Q: Which surface of the target does the binder cover, and what are the two sequences?
A: The binder lies along a face built from the target's strands and the loops between them. Two of its own strands pair with target strands, and loop residues reach out on either side. The target is the exosporium leader peptide-containing protein from Bacillus thuringiensis, and the binder is a minibinder of 69 residues.
Target: MLDECLNAAVLNPNLIGPTLPSIPPFTLPTGVTGPNLSGTFIEVVQNGSNQTVTPADPFIFNSQPIASNITFNGSDTLTIIDSGTYTIGFYVGISITNTTTPIIISVSINGTTTGQRTMELDTTAGEISTTLIRNLVAGDNIQLINNSTGPLITSPSNGFQSLRLIIYRIF
Starting binder: DDDAGWDPVKVRVNIDGVEVVVEVDESNNAVIEDKDPDADVTVEVSDDEVTVTVTVDGEESIFRFRKRQ

Folding the sequences together gives this model.
């Protein structure tokens, strides 16, 4: 009988009110500052313009970030505040005027390019997007790097962003 | 019957030393030319997009390339 009540509570949370704490209860906080502080995430983009990125240089983002608990230096670098397991996703639109091949784009952690998350294409143009999972440590600096042997030229598609970088914590 | 207009393209991805190489031909055929034995790889090809999904130790990484006109 007690197990049936617990089962119903799992399937229908409205049956577990704040007035029946038979398991360590969740409590409603009195303010917005409760235990769920919106998580850990950032999005930075470049909208509406081309960028030329020299070999070994980071891509630059021109947006105000949409962010919680991850910082952005206003240019090219995101900094992790809390250690954890993260999703890293990026999008890069390479202009049809680009001539550098292969296109090689890497996610850099603290300036390290060796053994990192690299996508290489033996073509001169296209849209590249990647989603990666990575354990990150507090203080880690994240950049998107042109790892090609020549400059890369970005451009937007249909008036959208030419670059997007999203990082959020899973655990 | 559908010659989708891909020029042959080679996609190489590296995730912390785990490498996968895929070649896509003009008939939308994909061949995994090389992969780390620890990687589980799937490739999907459409007329304008290649998706390479690599899973290592239950961690999934997704790599997409869409051609531009």
């Amino acid at each position: 009988m007690l197990d049936e009540c617990l089962n119903a509570a799992v399937l229908n949370p409205n049956l577990i009110g704040p007035t029946l704490p038979s398991i360590p209860p969740f409590t409603l906080p009195t303010g917005v500052t409760g235990p769920n502080l919106s998580g850990t995430f950032i999005e930075v983009v470049q909208n509406g313009s081309n960028q030329t990125v020299t070999p070994a240089d980071p891509f630059i983002f021109n947006s105000q970030p949409i962010a919680s608990n991850i910082t952005f230096n206003g240019s090219d670098t995101l900094t992790i505040i809390d250690s954890g397991t993260y999703t890293i996703g990026f999008y890069v639109g390479i202009s049809i005027t680009n001539t550098t091949t292969p296109i090689i784009i890497s996610v850099s952690i603290n300036g390290t390019t060796t053994g990192q998350r690299t996508m290489e294409l033996d073509t001169t143009a296209g849209e590249i997007s990647t989603t990666l999972i990575r354990n990150l440590v507090a203080g880690d600096n994240i950049q998107l790097i042109n790892n090609s042997t020549g400059p890369l030229i970005t451009s937007p598609s249909n008036g959208f962003q030419s670059l997007r970088l999203i990082i959020y914590r899973i655990f | 019957d559908d010659d989708a207009g891909w020029d042959p393209v080679k996609v190489r991805v590296n995730i912390d030393g785990v490498e996968v190489v895929v070649e896509v031909d003009e008939s939308n055929n994909a061949v995994i030319e090389d992969k780390d034995p620890d990687a589980d790889v799937t490739v999907e090809v459409s007329d304008d997009e290649v998706t390479v999904t690599v899973t290592v130790d239950g961690e999934e990484s997704i790599f997409r390339f869409r051609k531009r006109q």
The structures here, and every gain, loss or tie in binding, are computed estimates, not measurements. The starting binder is the first running best, and a candidate replaces it only if it is predicted to bind better.

Q: Take R12->Q/D16->E first. In the binder's first strand, R12 pairs backbone to backbone with target E120, packs on it and forms a salt bridge with it. In the loop that follows, D16 makes salt bridges with target R117 and R134. Weaker or stronger: the binder with both mutations?
A: Weaker, by prediction, so the running best stays. Q12 only grazes T118, and E16 has no steady contact. The likely cost is lost charge pairing at both places, though the pair can't be split.

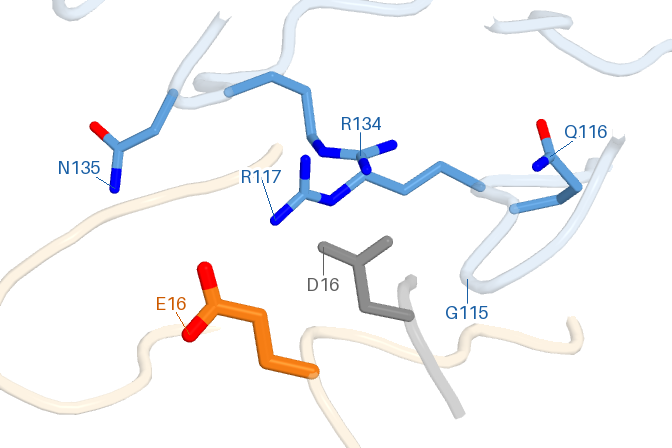
Binder D16->E near target residues G115, Q116, R117, R134 and N135; the old side chain is gray, the new one orange and the target's residues blue. Throughout, dashed lines are the polar contacts of just the one model drawn; some don't hold up in repeat predictions, and the text doesn't count them.

Q: Next is K10->E/R64->L/R68->I. K10 and R64 bond through their backbones to target D122 and S129. R68, in the loop after the binder's last strand, packs on G93, I94, I96, G126 and E127, has a salt bridge with E127, and hydrogen-bonds to S155 and to the backbones of I94 and S155. How does the substitution alter the interaction?
A: It is predicted to be greatly diminished, and the running best is unchanged. I68 keeps only packing on G126 and E127, while E10 sits near E120, a like charge. L64 keeps its backbone bond. Losing the arginine's charge and polar reach probably matters, but three mutations came together.

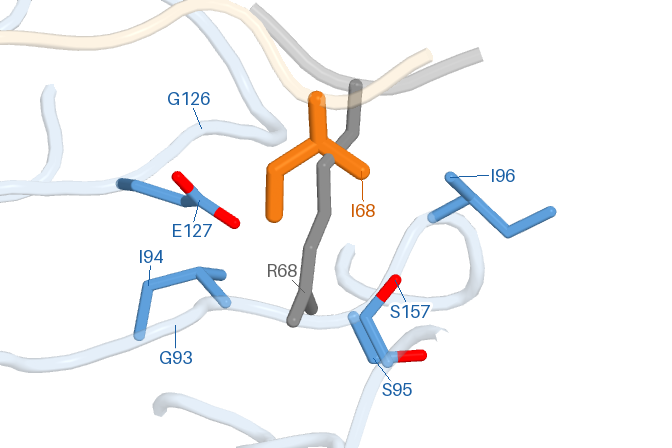
Binder R68->I near target residues G93, I94, S95, I96, G126, E127 and S157.

Q: What does K10->Q/F65->M do to binding? K10 has its backbone bonds to D122, and F65, on the binder's last strand, packs on target L121, T123 and G126.
A: It weakens binding in the prediction, so the running best carries on. M65 packs only on L121, and Q10 keeps one backbone pairing with D122. Perhaps a flexible, non-aromatic side chain covers this patch less well than phenylalanine.

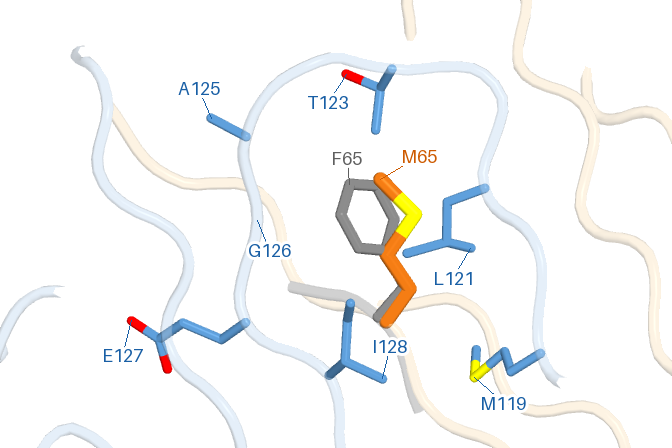
Binder F65->M near target residues M119, L121, T123, A125, G126, E127 and I128.

Q: Now V9->Q/S61->K/R68->K. V9 brushes D122 and T123, S61 brushes T131, L132 and I133, and R68 has the broad set of contacts already described. Weaker or stronger?
A: Much weaker, the prediction says, and the running best stands. The model no longer places these three residues reliably, so their contacts can't be read. K68 keeps the positive charge, so charge alone doesn't seem to replace arginine, but the other two mutations may share the blame.

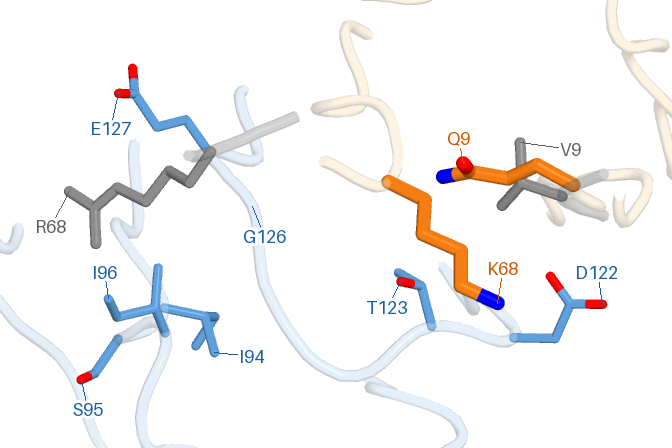
Binder R68->K and V9->Q, laid onto the earlier design's pose, near target residues I94, S95, I96, D122, T123, G126 and E127.

Q: How does D16->Q/R66->H alter the interaction? D16 holds its salt bridges with R117 and R134, and R66 pairs with E127 through the backbone and packs on it.
A: The interaction is expected to be diminished, and the running best remains. H66 keeps both of the arginine's contacts, whereas Q16 merely skims G115 and R134. The neutral side chain can't form the salt bridges, which is a plausible reason, although V11 also loses its packing on L121.

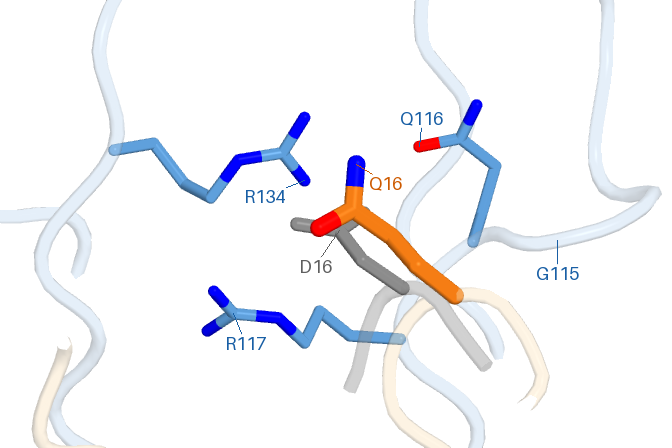
Binder D16->Q near target residues G115, Q116, R117 and R134.

Q: What does I62->V/R66->K/K67->L do to binding? I62 pairs with T131 through the backbone, R66 pairs with and packs on E127, and K67 lightly touches G126.
A: Nothing notable: binding is predicted to hold steady, and the running best is kept. V62 and K66 retain their partners, and L67 lightly touches L121 instead. Each swap at 62 and 66 is conservative, which fits the small effect.

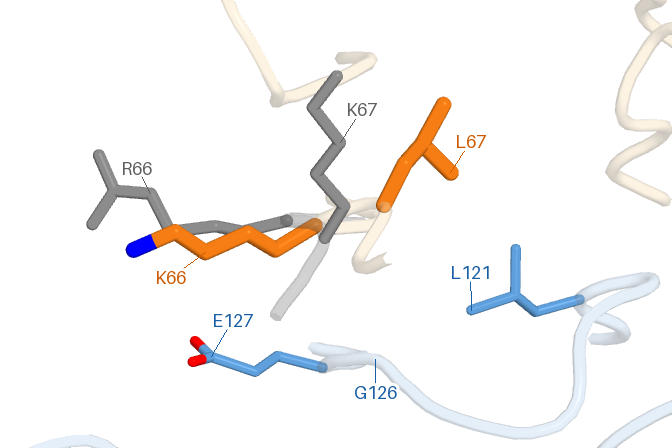
Binder R66->K and K67->L near target residues L121, G126 and E127.

Q: Consider K10->R/R64->F/F65->V. The old residues are K10 with its backbone bonds to D122, R64 with its backbone pairing to S129, and F65 packed on L121, T123 and G126. Weaker or stronger?
A: Far weaker, as modelled, so nothing is carried forward. The binder's pose shifts, R10 just grazes E120 and L121, and V65 just grazes E127. F64 keeps the pairing with S129. Valine is much smaller than phenylalanine and may leave the patch poorly filled, but the shift blurs any single cause.

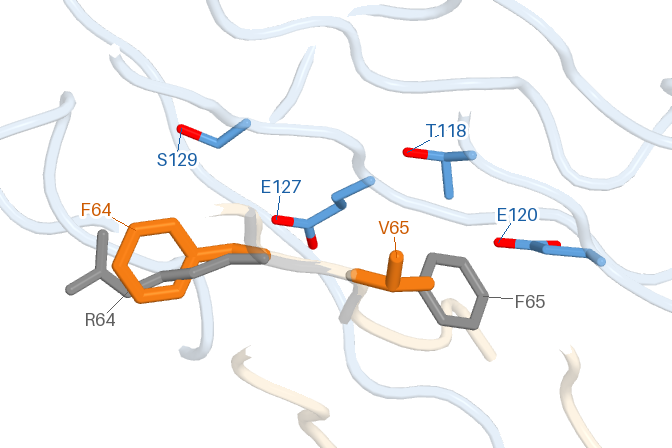
Binder F65->V and R64->F, with the old binder laid onto the new pose, near target residues T118, E120, E127 and S129.

Q: How does D16->E/F65->Y alter the interaction, given D16's salt bridges with R117 and R134 and F65's packing on L121, T123 and G126?
A: By prediction it leaves the interaction about unaltered, and the running best stays. E16 keeps both salt bridges, packs on G115 and pairs with the backbone of Q116. Y65 still packs on L121 and T123, and its side chain bonds to the backbone of A125. Acid replaces acid and aromatic replaces aromatic, which probably explains the tie.

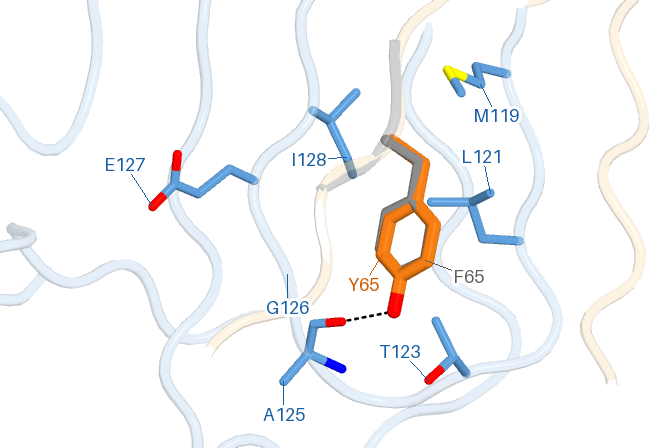
Binder F65->Y near target residues M119, L121, T123, A125, G126, E127 and I128.

Q: What does P8->A/K10->Y do to binding? P8 just touches D122, and K10 bonds to D122 through its backbone.
A: It weakens binding, according to the model, and the running best is unchanged. A8 touches D122 as lightly as before, but Y10 loses the backbone bonds and only skims E120 and D122. Tyrosine also lacks lysine's positive charge, a likely drawback beside two acids.

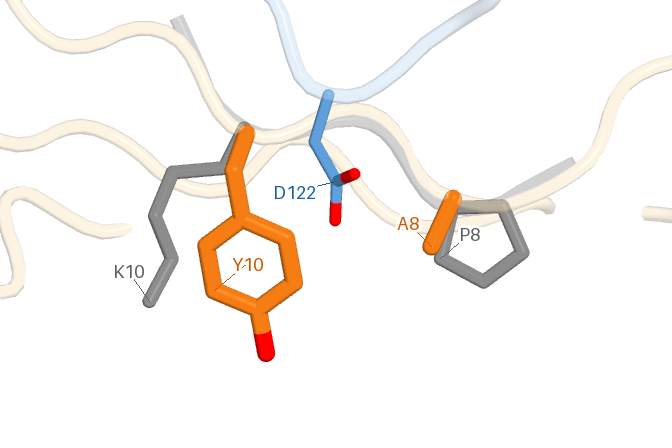
Binder P8->A and K10->Y near target residue D122.

Q: Now K10->E/D16->G, which changes the lysine bonded through its backbone to D122 and the aspartate bridged to R117 and R134. Weaker or stronger?
A: Weaker, by prediction, so the running best is kept. E10 retains the backbone bonds but puts a negative charge against D122. G16 pairs with Q116 through the backbone but has no side chain to form salt bridges. Either charge change could account for the loss, even though binder E59 gains a salt bridge with R117.

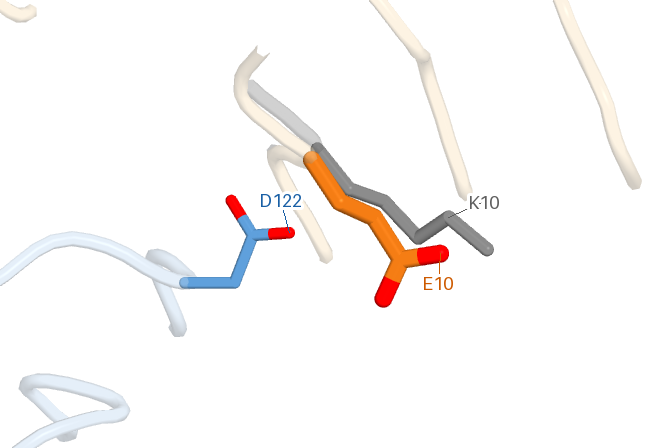
Binder K10->E near target residue D122.

Q: How does R12->G/D16->Q alter the interaction? R12 pairs with, packs on and bridges to E120, and D16 bridges to R117 and R134.
A: It is predicted to be greatly diminished, and the running best holds. G12 keeps only the backbone pairing with E120, and Q16 packs on R134 without a salt bridge. Both charged side chains are gone, which likely explains much of the drop, though not how much each contributes.

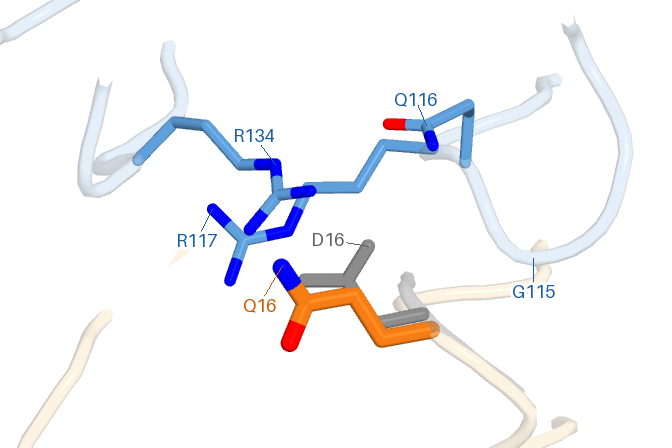
Binder D16->Q near target residues G115, Q116, R117 and R134.

Q: What does R64->L/R68->S do to binding? R64 pairs with S129 through the backbone, and R68 has its wide network around E127, I94 and S155.
A: It weakens binding in the prediction, so the running best remains. L64 keeps its pairing and adds packing on S129, but S68 packs only on A125. Serine is small and uncharged, so it probably can't replace what arginine does there.

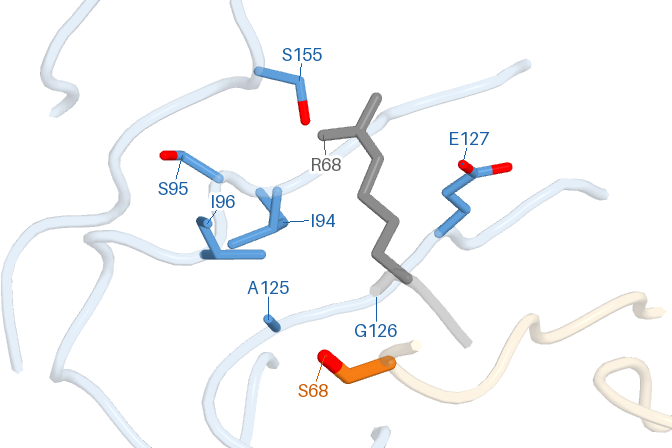
Binder R68->S near target residues I94, S95, I96, A125, G126, E127 and S155.

Q: Next is V9->Q/R68->L. V9 skims D122 and T123, and R68 has the same wide network. Weaker or stronger?
A: Much weaker, as computed, and the running best stays. Q9 still makes only light contacts, now including L121. L68 packs on I96, G126 and E127 but has no salt bridge or hydrogen bonds. Greasy packing alone seems a poor substitute for a charged, polar side chain.

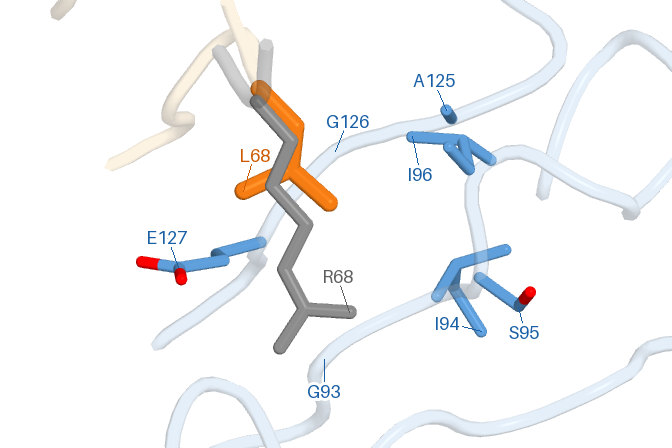
Binder R68->L near target residues G93, I94, S95, I96, A125, G126 and E127.

Q: How does R12->N/N14->H/R64->T alter the interaction? R12 pairs with, packs on and bridges to E120, while N14 and R64 pair through their backbones with T118 and S129.
A: The interaction is predicted to be diminished, and the running best is unchanged. All three backbone pairings survive, N12 still packs on E120, and H14 adds packing on T118. What disappears is the salt bridge to E120, since asparagine is neutral. That is the likeliest cost visible in the contacts.

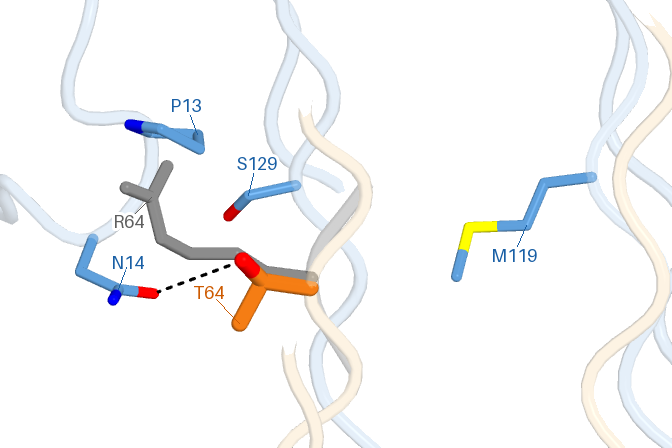
Binder R64->T near target residues P13, N14, M119 and S129.

Q: What does I15->G/E59->D do to binding? I15, in the loop after the first strand, packs on R117, and E59, at the start of the last strand, packs on I133.
A: It strengthens binding, the model predicts, and this candidate becomes the running best, with G15 and D59 carried forward. G15 only grazes Q116 and R117, while D59 bonds to R117 through its backbone. Elsewhere V11 adds packing on M119, N14 a hydrogen bond to E120 and V18 packing on R117, though R12 loses its salt bridge. Smaller side chains may let the binder sit better here, but the pair can't be separated.

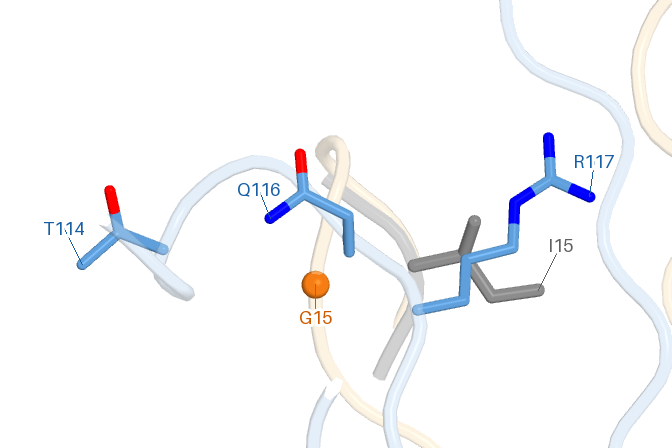
Binder I15->G, with the old binder laid onto the new pose, near target residues T114, Q116 and R117.

Q: On that new running best, take V18->A/F65->W. V18 packs on R117, and F65 packs on L121, T123 and G126. Weaker or stronger?
A: Neither, by prediction: the two are about level, and the running best stays. A18 still packs on R117. W65 packs on L121 and T123, and its side chain bonds to the backbone of A125. One aromatic replacing another probably keeps the patch covered.

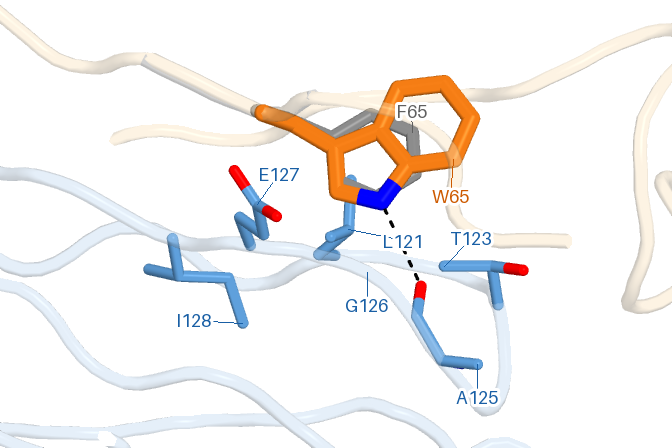
Binder F65->W near target residues L121, T123, A125, G126, E127 and I128.

Q: How does V11->I/R64->K/F65->Y alter the interaction? V11 packs on M119 and L121, R64 pairs with S129 through the backbone, and F65 packs on L121, T123 and G126.
A: It is predicted to be enhanced, so I11, K64 and Y65 join G15 and D59 in the running best. All three keep their predecessors' contacts, so these explain little. D16 does gain a backbone pairing with T114 and packing on G115 and Q116, which may help. No single mutation can take the credit.

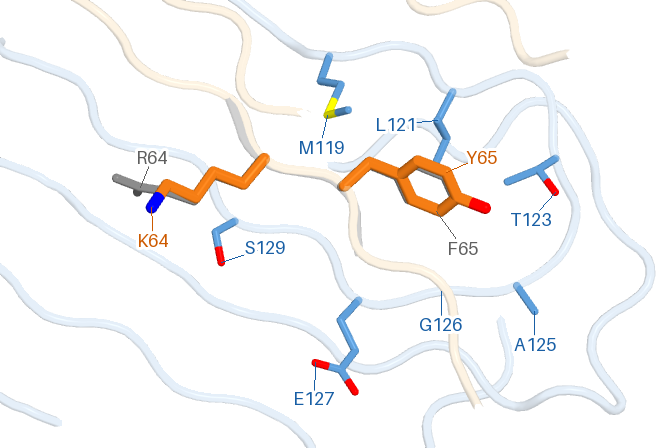
Binder F65->Y and R64->K near target residues M119, L121, T123, A125, G126, E127 and S129.

Q: What does R12->K/G15->I/D59->E do to binding? R12 now pairs with and packs on E120, G15 lightly touches T114, Q116 and R117, and D59 has a backbone bond to R117 and salt bridges with R117 and R134.
A: It weakens binding, by prediction, and the running best is kept. K12 matches the arginine's contacts and I15 packs on R117, but E59 only brushes I133. Losing D59's salt bridges is a plausible cause. N14 also loses its bond to E120, and the three mutations remain entangled.

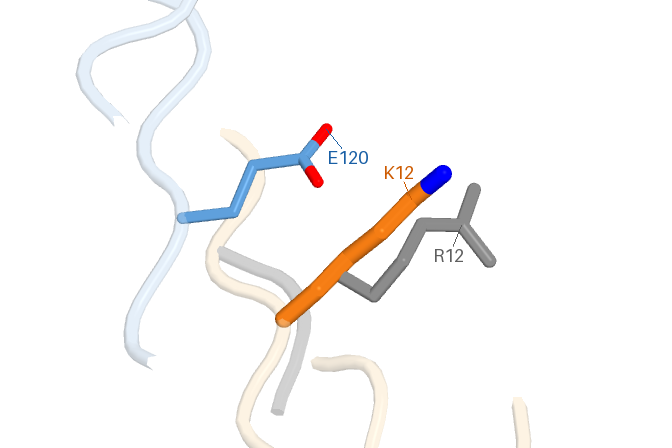
Binder R12->K near target residue E120.

Q: Which design is the overall best, then?
A: It is the one carrying V11->I, I15->G, E59->D, R64->K and F65->Y, and it is predicted to bind far better than the starting binder.
Final binder: DDDAGWDPVKIRVNGDGVEVVVEVDESNNAVIEDKDPDADVTVEVSDDEVTVTVTVDGDESIFKYRKRQ

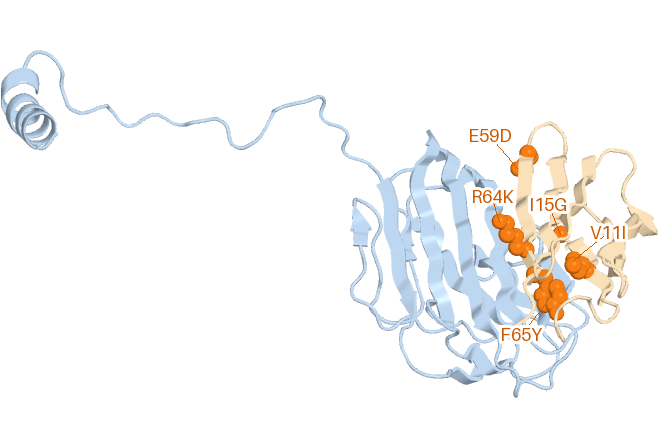
The whole final complex, with the target pale blue, the binder pale orange and the side chains that differ from the start shown as orange spheres.

Q: What does this target want from a binder?
A: The predictions favor two paired strands with well-placed charges around them. R68 is the clearest anchor: it reaches E127, I94, S155 and P156, and every candidate replacing it, with K, I, L or S, is predicted to lose, always alongside other mutations. Position 65 calls for an aromatic: Y and W hold level or appear in a gain, while candidates with M or V fall behind.

Position 16 needs an acid facing R117 and R134. Q and G appear only in losing candidates, and E ties once and loses once. At 59, D bridges to the same two arginines in the final design. G15 and D59 arrive together in a gain, and reversing both, along with R12->K, goes with a loss.

Facing the acidic stretch at E120 and D122, keep R12 and K10. Every replacement tried at either position sits in a weaker candidate, though never alone. Avoid a negative charge at 10 in particular. Positions 64 and 66 pair through their backbones, and lysine is accepted at both. I11 suits the greasy patch of M119 and L121, but its own share of the gain is unknown.